The target was a DUF6916 domain-containing protein from Dyadobacter.

Target sequence: MEAYDLSQITSSDFTPYVQQSLEIHFAENVVVQAVLKGVTELNGYSPLERKSFSVELQTIGDHRAHQQGIYRIVHATGKFLDVFMVPIGPDREGMRYEVLFS

Starting minibinder: SRYPYARAAIEFVKQQIEAARRAGDEEKERILRKALENIERSIALGEPDEKVIEDFLAFANQQPLLRPLIPEFERYMRENAQ

In silico complex, binder last:
């Protein structure tokens, strides 16, 4: 399975997977179930602005605030991506993480 | 100091924030402020100095707008971190 080229990733690479489950691999033996909660584009007011976007991931059943870093996210199809993510706070299901692409 | 590399990285990022502000580059300024927040969070959590730098580089490499700064950052660190 090949890693995705981050220089070419756009929000449309994630939008089909909103509300779908995935795994976050915080370590070799720390694999946590999560949901892709949403994709947010950060423009809309200027035709000259480049589109940045963020992806919110929400772990299920794990409220630990894993430290920021690069972690592998894996979809059930076997596609994976290594992305830098930051914990942004717990909720009822687990912990939320932000993945920023700008 | 416990964080000679992270302190140098903070100064570099602050310089880049100011440059982005003067250039009117609001998106780059916002992303650089996120990078600064990440560094400060890592220090507050007691992460090793080396890890703080690894995280900064990982974050910056994920941002096309910051990726061109990586060679400049590495040069700055060679000249200013002790």
């Amino acid at each position: 399975m090949e890693a995705y080229d981050l220089s070419q990733i756009t929000s449309s690479d994630f939008t089909p997977y909103v509300q779908q489950s995935l795994e976050i691999h915080f370590a070799e033996n720390v694999v946590v179930q999560a949901v892709l909660k949403g994709v947010t584009e950060l423009n809309g007011y200027s035709p000259l602005e480049r589109k940045s976007f963020s992806v919110e991931l929400q772990t299920i059943g794990d409220h630990r605030a894993h430290q920021q870093g690069i972690y592998r996210i894996v979809h059930a199809t076997g596609k994976f991506l290594d992305v830098f993510m930051v914990p942004i706070g717990p909720d009822r299901e687990g912990m939320r993480y932000e993945v920023l692409f700008s | 100091s416990r964080y000679p590399y992270a302190r140098a990285a903070i100064e570099f990022v602050k310089q880049q924030i100011e440059a982005a502000r003067r250039a009117g580059d609001e998106e780059k300024e916002r992303i650089l402020r996120k990078a600064l927040e990440n560094i400060e969070r890592s220090i507050a959590l007691g992460e090793p100095d080396e890890k703080v730098i690894e995280d900064f580089l990982a974050f910056a490499n994920q941002q096309p707008l910051l990726r061109p700064l990586i060679p400049e950052f590495e040069r700055y660190m060679r000249e200013n971190a002790q």

All structures here were computed, and every effect on binding was predicted rather than measured.

## Positions 59, 63 and 65

The first mutant, F59L+Q63H+L65W, was predicted to bind far more weakly than the starting design, which remained the incumbent. The binder's Phe59 had rested on target Phe84 and Leu100, while its loop residues Gln63 and Leu65 hydrogen-bonded to the backbone at the target's C-terminal end. The mutant could not be placed reliably, and no single edit could be blamed.

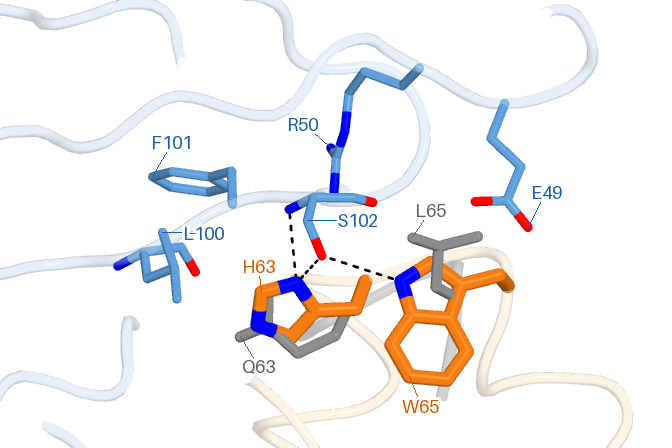
Q63H and L65W near target Arg50, Leu100 and Ser102, with old side chains gray, new ones orange and target residues blue. These views use one predicted model apiece and draw its polar contacts as dashes; only those that persist from model to model count as bonds in the text.

## Glutamate at 62

Q62E also gave far weaker predicted binding. From the binder's third helix, Gln62 had touched target Val83, Phe84 and Phe101 and hydrogen-bonded to the backbone of Phe84 and Leu100. No dependable complex emerged, perhaps because glutamate keeps the shape but trades a hydrogen-bond donor for a charge.

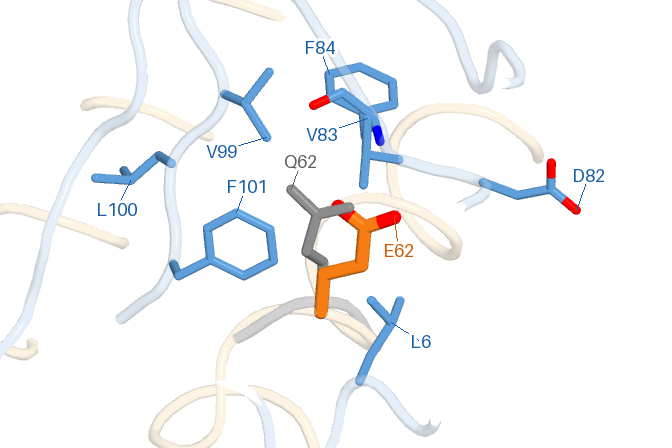
Q62E laid onto the incumbent's pose, near target Val83, Phe84 and Leu100.

## Tyrosine at 62

With Q62Y, the design was again predicted to bind far more weakly, and its placement was uncertain. A bulky, rigid ring probably could not reproduce glutamine's bonds to the target backbone.

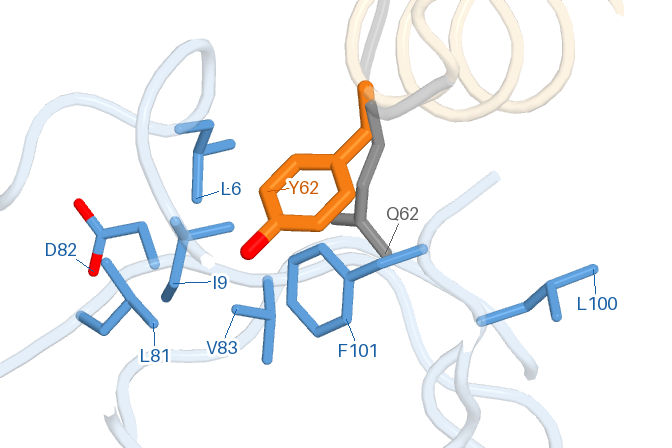
Q62Y overlaid on the incumbent's pose, near target Leu6, Val83 and Phe101.

## Tyrosine at 38

N38Y was predicted to bind far more tightly and became the incumbent. In the binder's second helix, Asn38 had offered only a backbone hydrogen bond to target Gln68. Tyrosine reached target Phe84, Val86 and Leu100 and hydrogen-bonded to Glu98, apparently suiting a hydrophobic patch with a polar rim. Elsewhere, binder Asp25 gained contacts while binder Gln62 lost some.

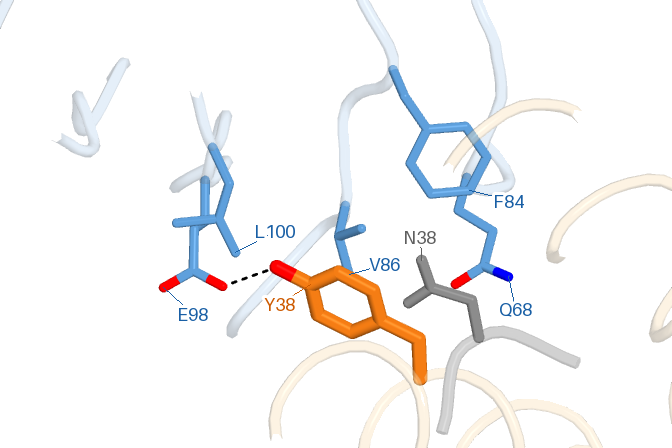
N38Y among target Phe84, Val86, Glu98 and Leu100.

## Methionine at 59

F59M weakened predicted binding. Binder Phe59 had spanned target Phe84 and Leu100, whereas methionine reached only Phe84. The flexible chain seemed to cover this surface less well than a flat ring.

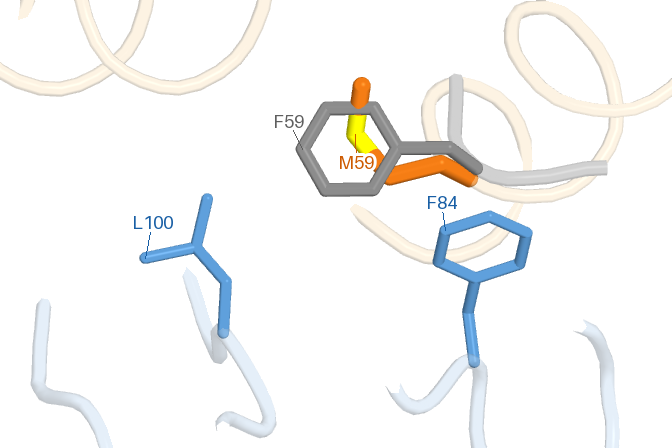
F59M beside target Phe84 and Leu100.

## Lysine at 25

Predicted binding became far weaker with D25K. Asp25, in a binder loop, had hydrogen-bonded to target Ser46 and leaned against Pro47. The longer, positive lysine presumably could not substitute, though there was no trustworthy pose to inspect.

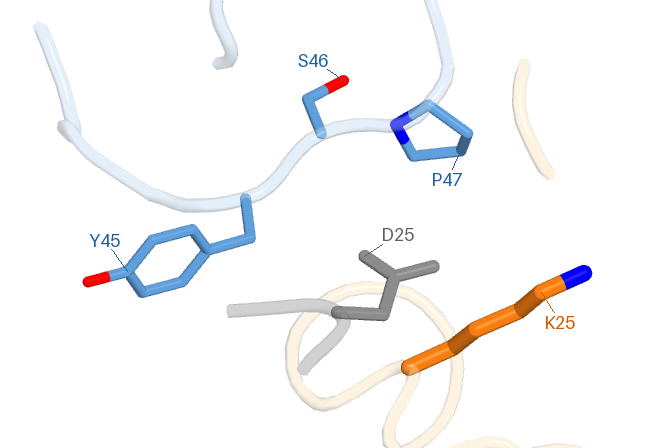
D25K near target Tyr45, Ser46 and Pro47.

## Tryptophan at 59

The F59W mutant was predicted to bind far more weakly and found no convincing placement. Considered alongside methionine, this suggested that the space over target Phe84 and Leu100 suited a ring of phenylalanine's size.

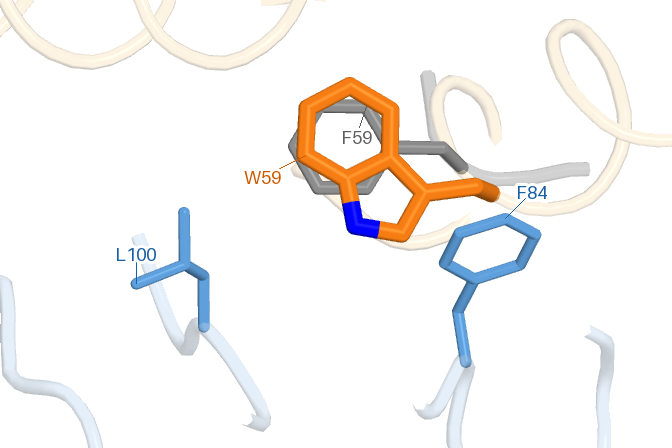
F59W laid onto the incumbent's pose, beside target Phe84 and Leu100.

## Valine at 27

E27V tightened predicted binding and joined N38Y in the incumbent. Early in the binder's second helix, Glu27 had hydrogen-bonded to target Ser52 and the Gly44 backbone. Valine gave up those bonds but still nestled against target Gly44, Tyr45 and Ser46, keeping the backbone bond to Tyr45. A compact, neutral group may cost less to remove from water here. Binder Asp25 also let go of this loop, while binder Leu65 reached target Pro47.

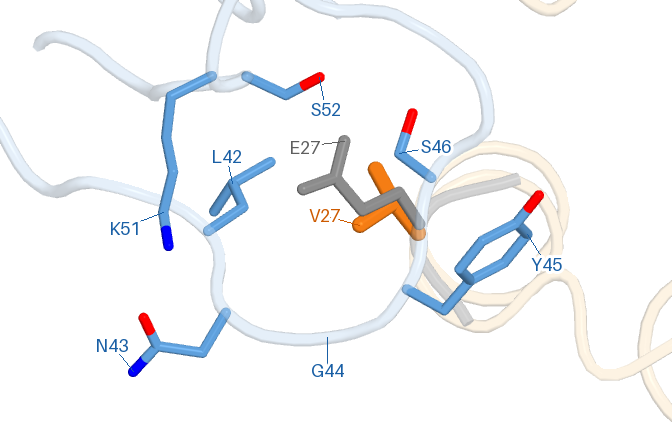
E27V against target Gly44, Tyr45, Ser46 and Ser52.

## Positions 31, 63 and 67

For I31N+Q63W+R67W, the prediction was far weaker binding, without a reliable complex. Binder Ile31 had touched target Ser102, and binder Gln63 had bonded to target Leu100 and Ser102. Disturbing those contacts seemed a likelier cause than replacing binder Arg67, which had no consistent partner on the target.

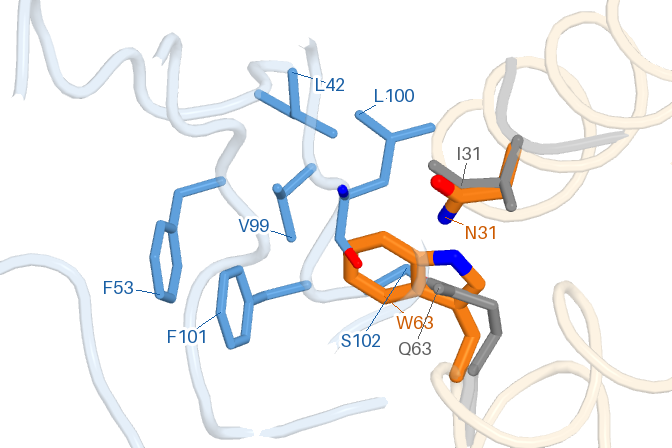
Q63W and I31N overlaid on the incumbent's pose, near target Leu100, Phe101 and Ser102.

## Positions 26, 38 and 62

E26N+Y38I+Q62L was likewise predicted to bind far more weakly. Binder Asn26 only grazed target Tyr45, whose backbone the glutamate had held. Binder Ile38 and Leu62 both made hydrophobic contacts, but the first lost the bond to target Glu98 and the second those to the backbone of target Asp82 and Phe84. Packing apparently could not offset the combined losses.

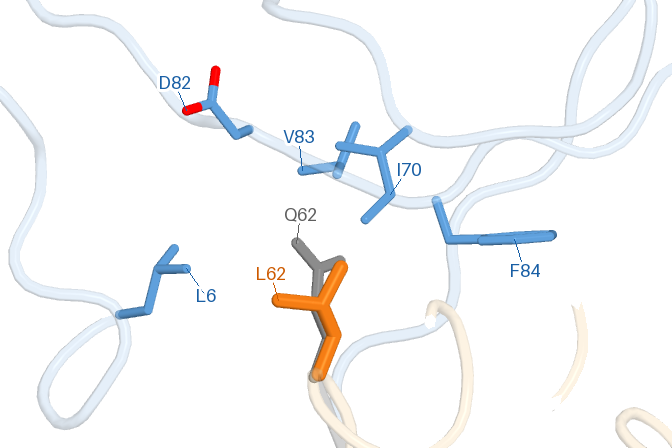
Q62L among target Ile70, Asp82, Val83 and Phe84.

## Phenylalanine at 30

R30F left predicted binding about unchanged and was not kept. Binder Arg30 had brushed target Leu42 and Asn43, and phenylalanine settled against Leu42. That extra contact seemed to bring little net benefit.

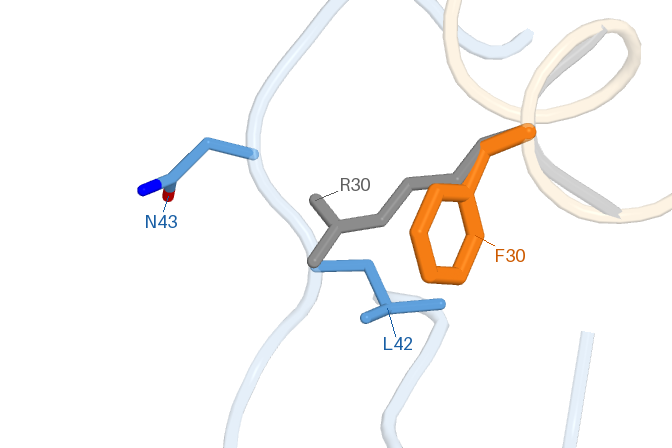
R30F beside target Leu42 and Asn43.

## Valine at 63

Q63V made predicted binding far weaker. Binder Gln63 had hydrogen-bonded to the backbone of target Leu100 and Ser102, and to the serine's side chain. Valine, short and nonpolar, scarcely reached either residue, so this single edit pointed to a need for glutamine's length and amide.

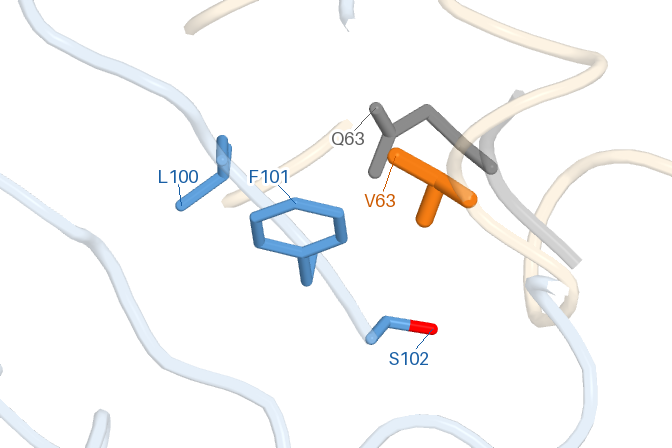
Q63V near target Leu100, Phe101 and Ser102.

## Positions 27, 31 and 65

The V27L+I31H+L65H mutant was predicted to bind far more weakly. The binder's His31 and His65 formed new hydrogen bonds to target Ser52 and Ser46, respectively. However, position 27 lost its packing against target Tyr45, and position 65 against target Pro47. The polar gains may not have repaid a poorer fit to this loop.

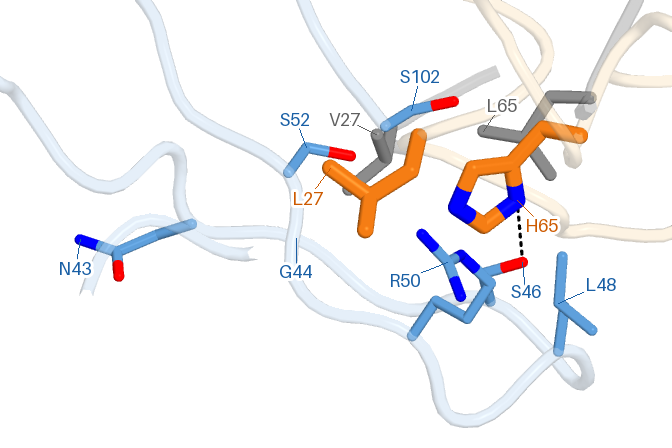
V27L and L65H near target Gly44, Ser46, Leu48 and Ser102.

## Positions 27, 28 and 65

Far weaker binding was also predicted for V27E+K28A+L65S. Binder Glu27 regained its old hydrogen bonds but reversed a favorable edit, and position 28 had no lasting target contact either way. Binder Ser65 bonded to target Ser102 but left Pro47 and Leu48, probably sacrificing useful hydrophobic cover.

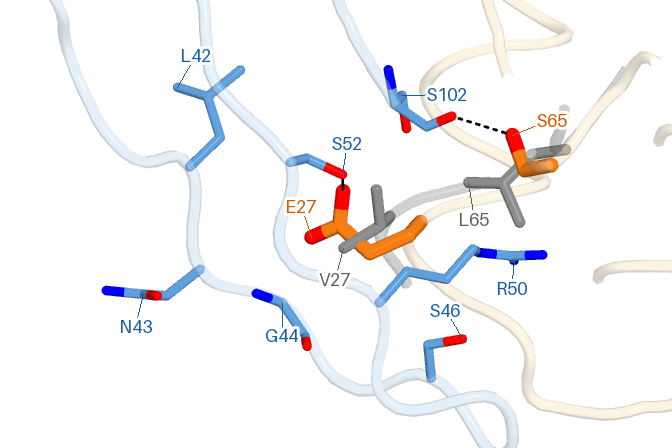
V27E and L65S near target Gly44, Ser46, Ser52 and Ser102.

## Positions 42, 64 and 77

S42D+P64D+M77L was predicted to bind more tightly, and all three edits entered the incumbent. Binder Asp42 kept serine's hydrogen bond to target Gln68 and added packing there. Binder Pro64 had touched target Ser7 and Ser102; its replacement formed a salt bridge with target Arg50 and a backbone bond with Ser102. Binder position 77 had no persistent target contact before or after. The charge pairing was a plausible contributor, but no mutant isolated it.

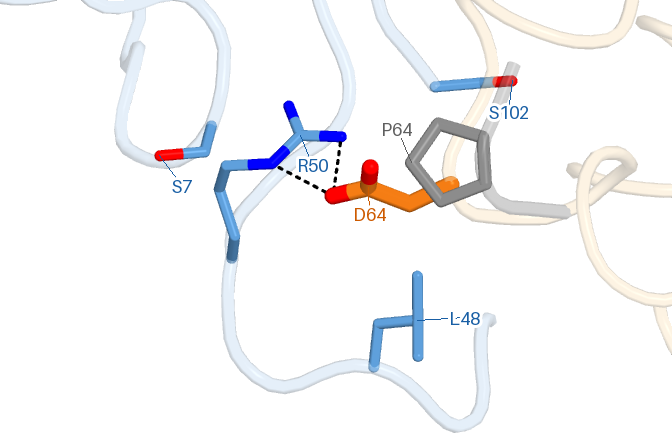
P64D near target Ser7, Arg50 and Ser102.

## Asparagine at 38

The reversal Y38N was predicted to bind about as tightly as the incumbent, which stayed. Asparagine lost target Phe84, Val86 and Glu98 and lay against Gln68. The contacts did not explain why tyrosine had mattered so much earlier; the intervening edits may have made it dispensable.

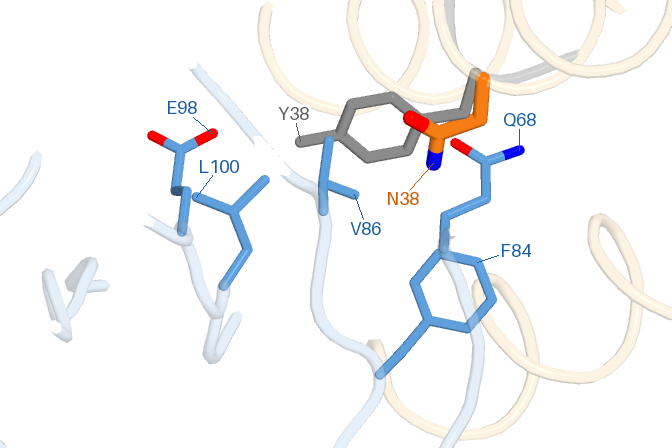
Y38N among target Gln68, Phe84, Val86 and Glu98.

## Serine at 38

Y38S also made little difference to predicted binding and was not adopted. Serine surrendered the same contacts and added a side-chain hydrogen bond to target Gln68. In this background, a small polar residue appeared sufficient.

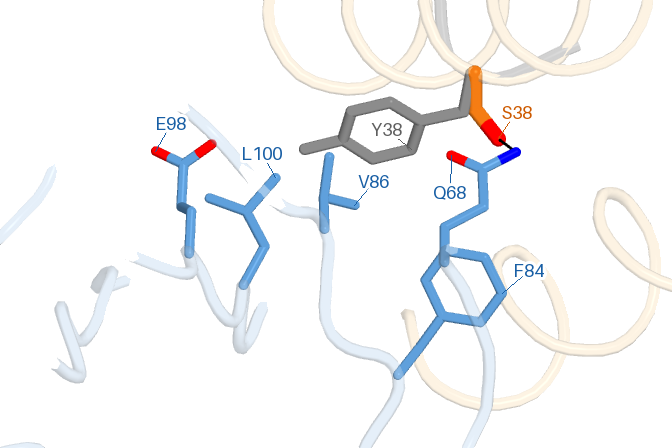
Y38S near target Gln68, Phe84 and Glu98.

## Positions 38, 42 and 55

With Y38E+D42A+D55E, the binder shifted and was predicted to bind far more weakly. Its Glu38 lost the bond to target Glu98, which might repel it, and its Ala42 hardly reached target Gln68. Binder Glu55 kept target Phe84 and added Gln68, Gly69 and Ile70. Meanwhile, binder Glu26 lost its bonds to target Tyr45, and binder Arg67 approached the similarly charged target Arg50. The edits' separate effects remained unresolved.

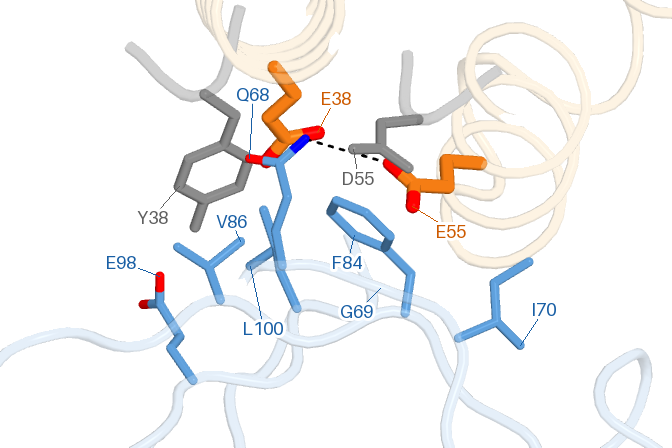
Y38E and D55E near target Gln68, Ile70, Phe84 and Glu98.

## What the predictions favored

The best design carried E27V+N38Y+S42D+P64D+M77L and was predicted to bind far more tightly than the start.

Final sequence: SRYPYARAAIEFVKQQIEAARRAGDEVKERILRKALEYIERDIALGEPDEKVIEDFLAFANQQDLLRPLIPEFERYLRENAQ

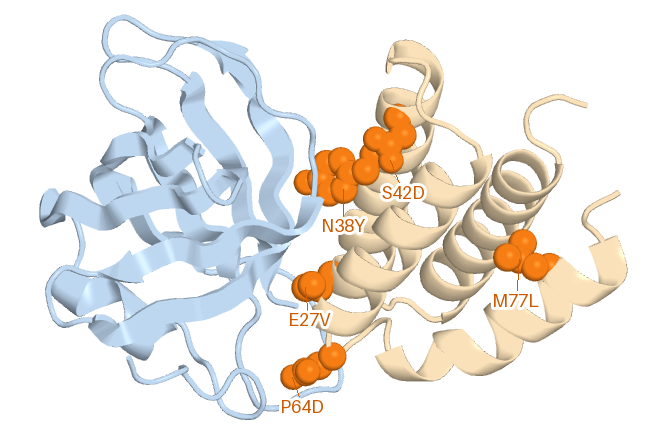
The whole final complex, with the target pale blue, the binder pale orange and side chains that differ from the start as orange spheres.

The predictions favored a binder with Phe59 over target Phe84 and Leu100, and with glutamines at 62 and 63 bonding to the target's backbone. Against the target loop from Gly44 to Leu48, they preferred a compact valine at binder position 27 and, judging only from combined edits, leucine at 65. Aspartates at binder positions 42 and 64, facing target Gln68 and Arg50, were favored as part of a group. At binder position 38, tyrosine helped greatly at first, although asparagine or serine later served about as well.

The predictions argued against methionine or tryptophan at binder position 59, a charged or bulky substitute for the amide at 62, a short nonpolar residue at 63, and lysine at 25. Overall, they favored preserving close hydrophobic fit and bonds to the target's backbone over simply adding contacts.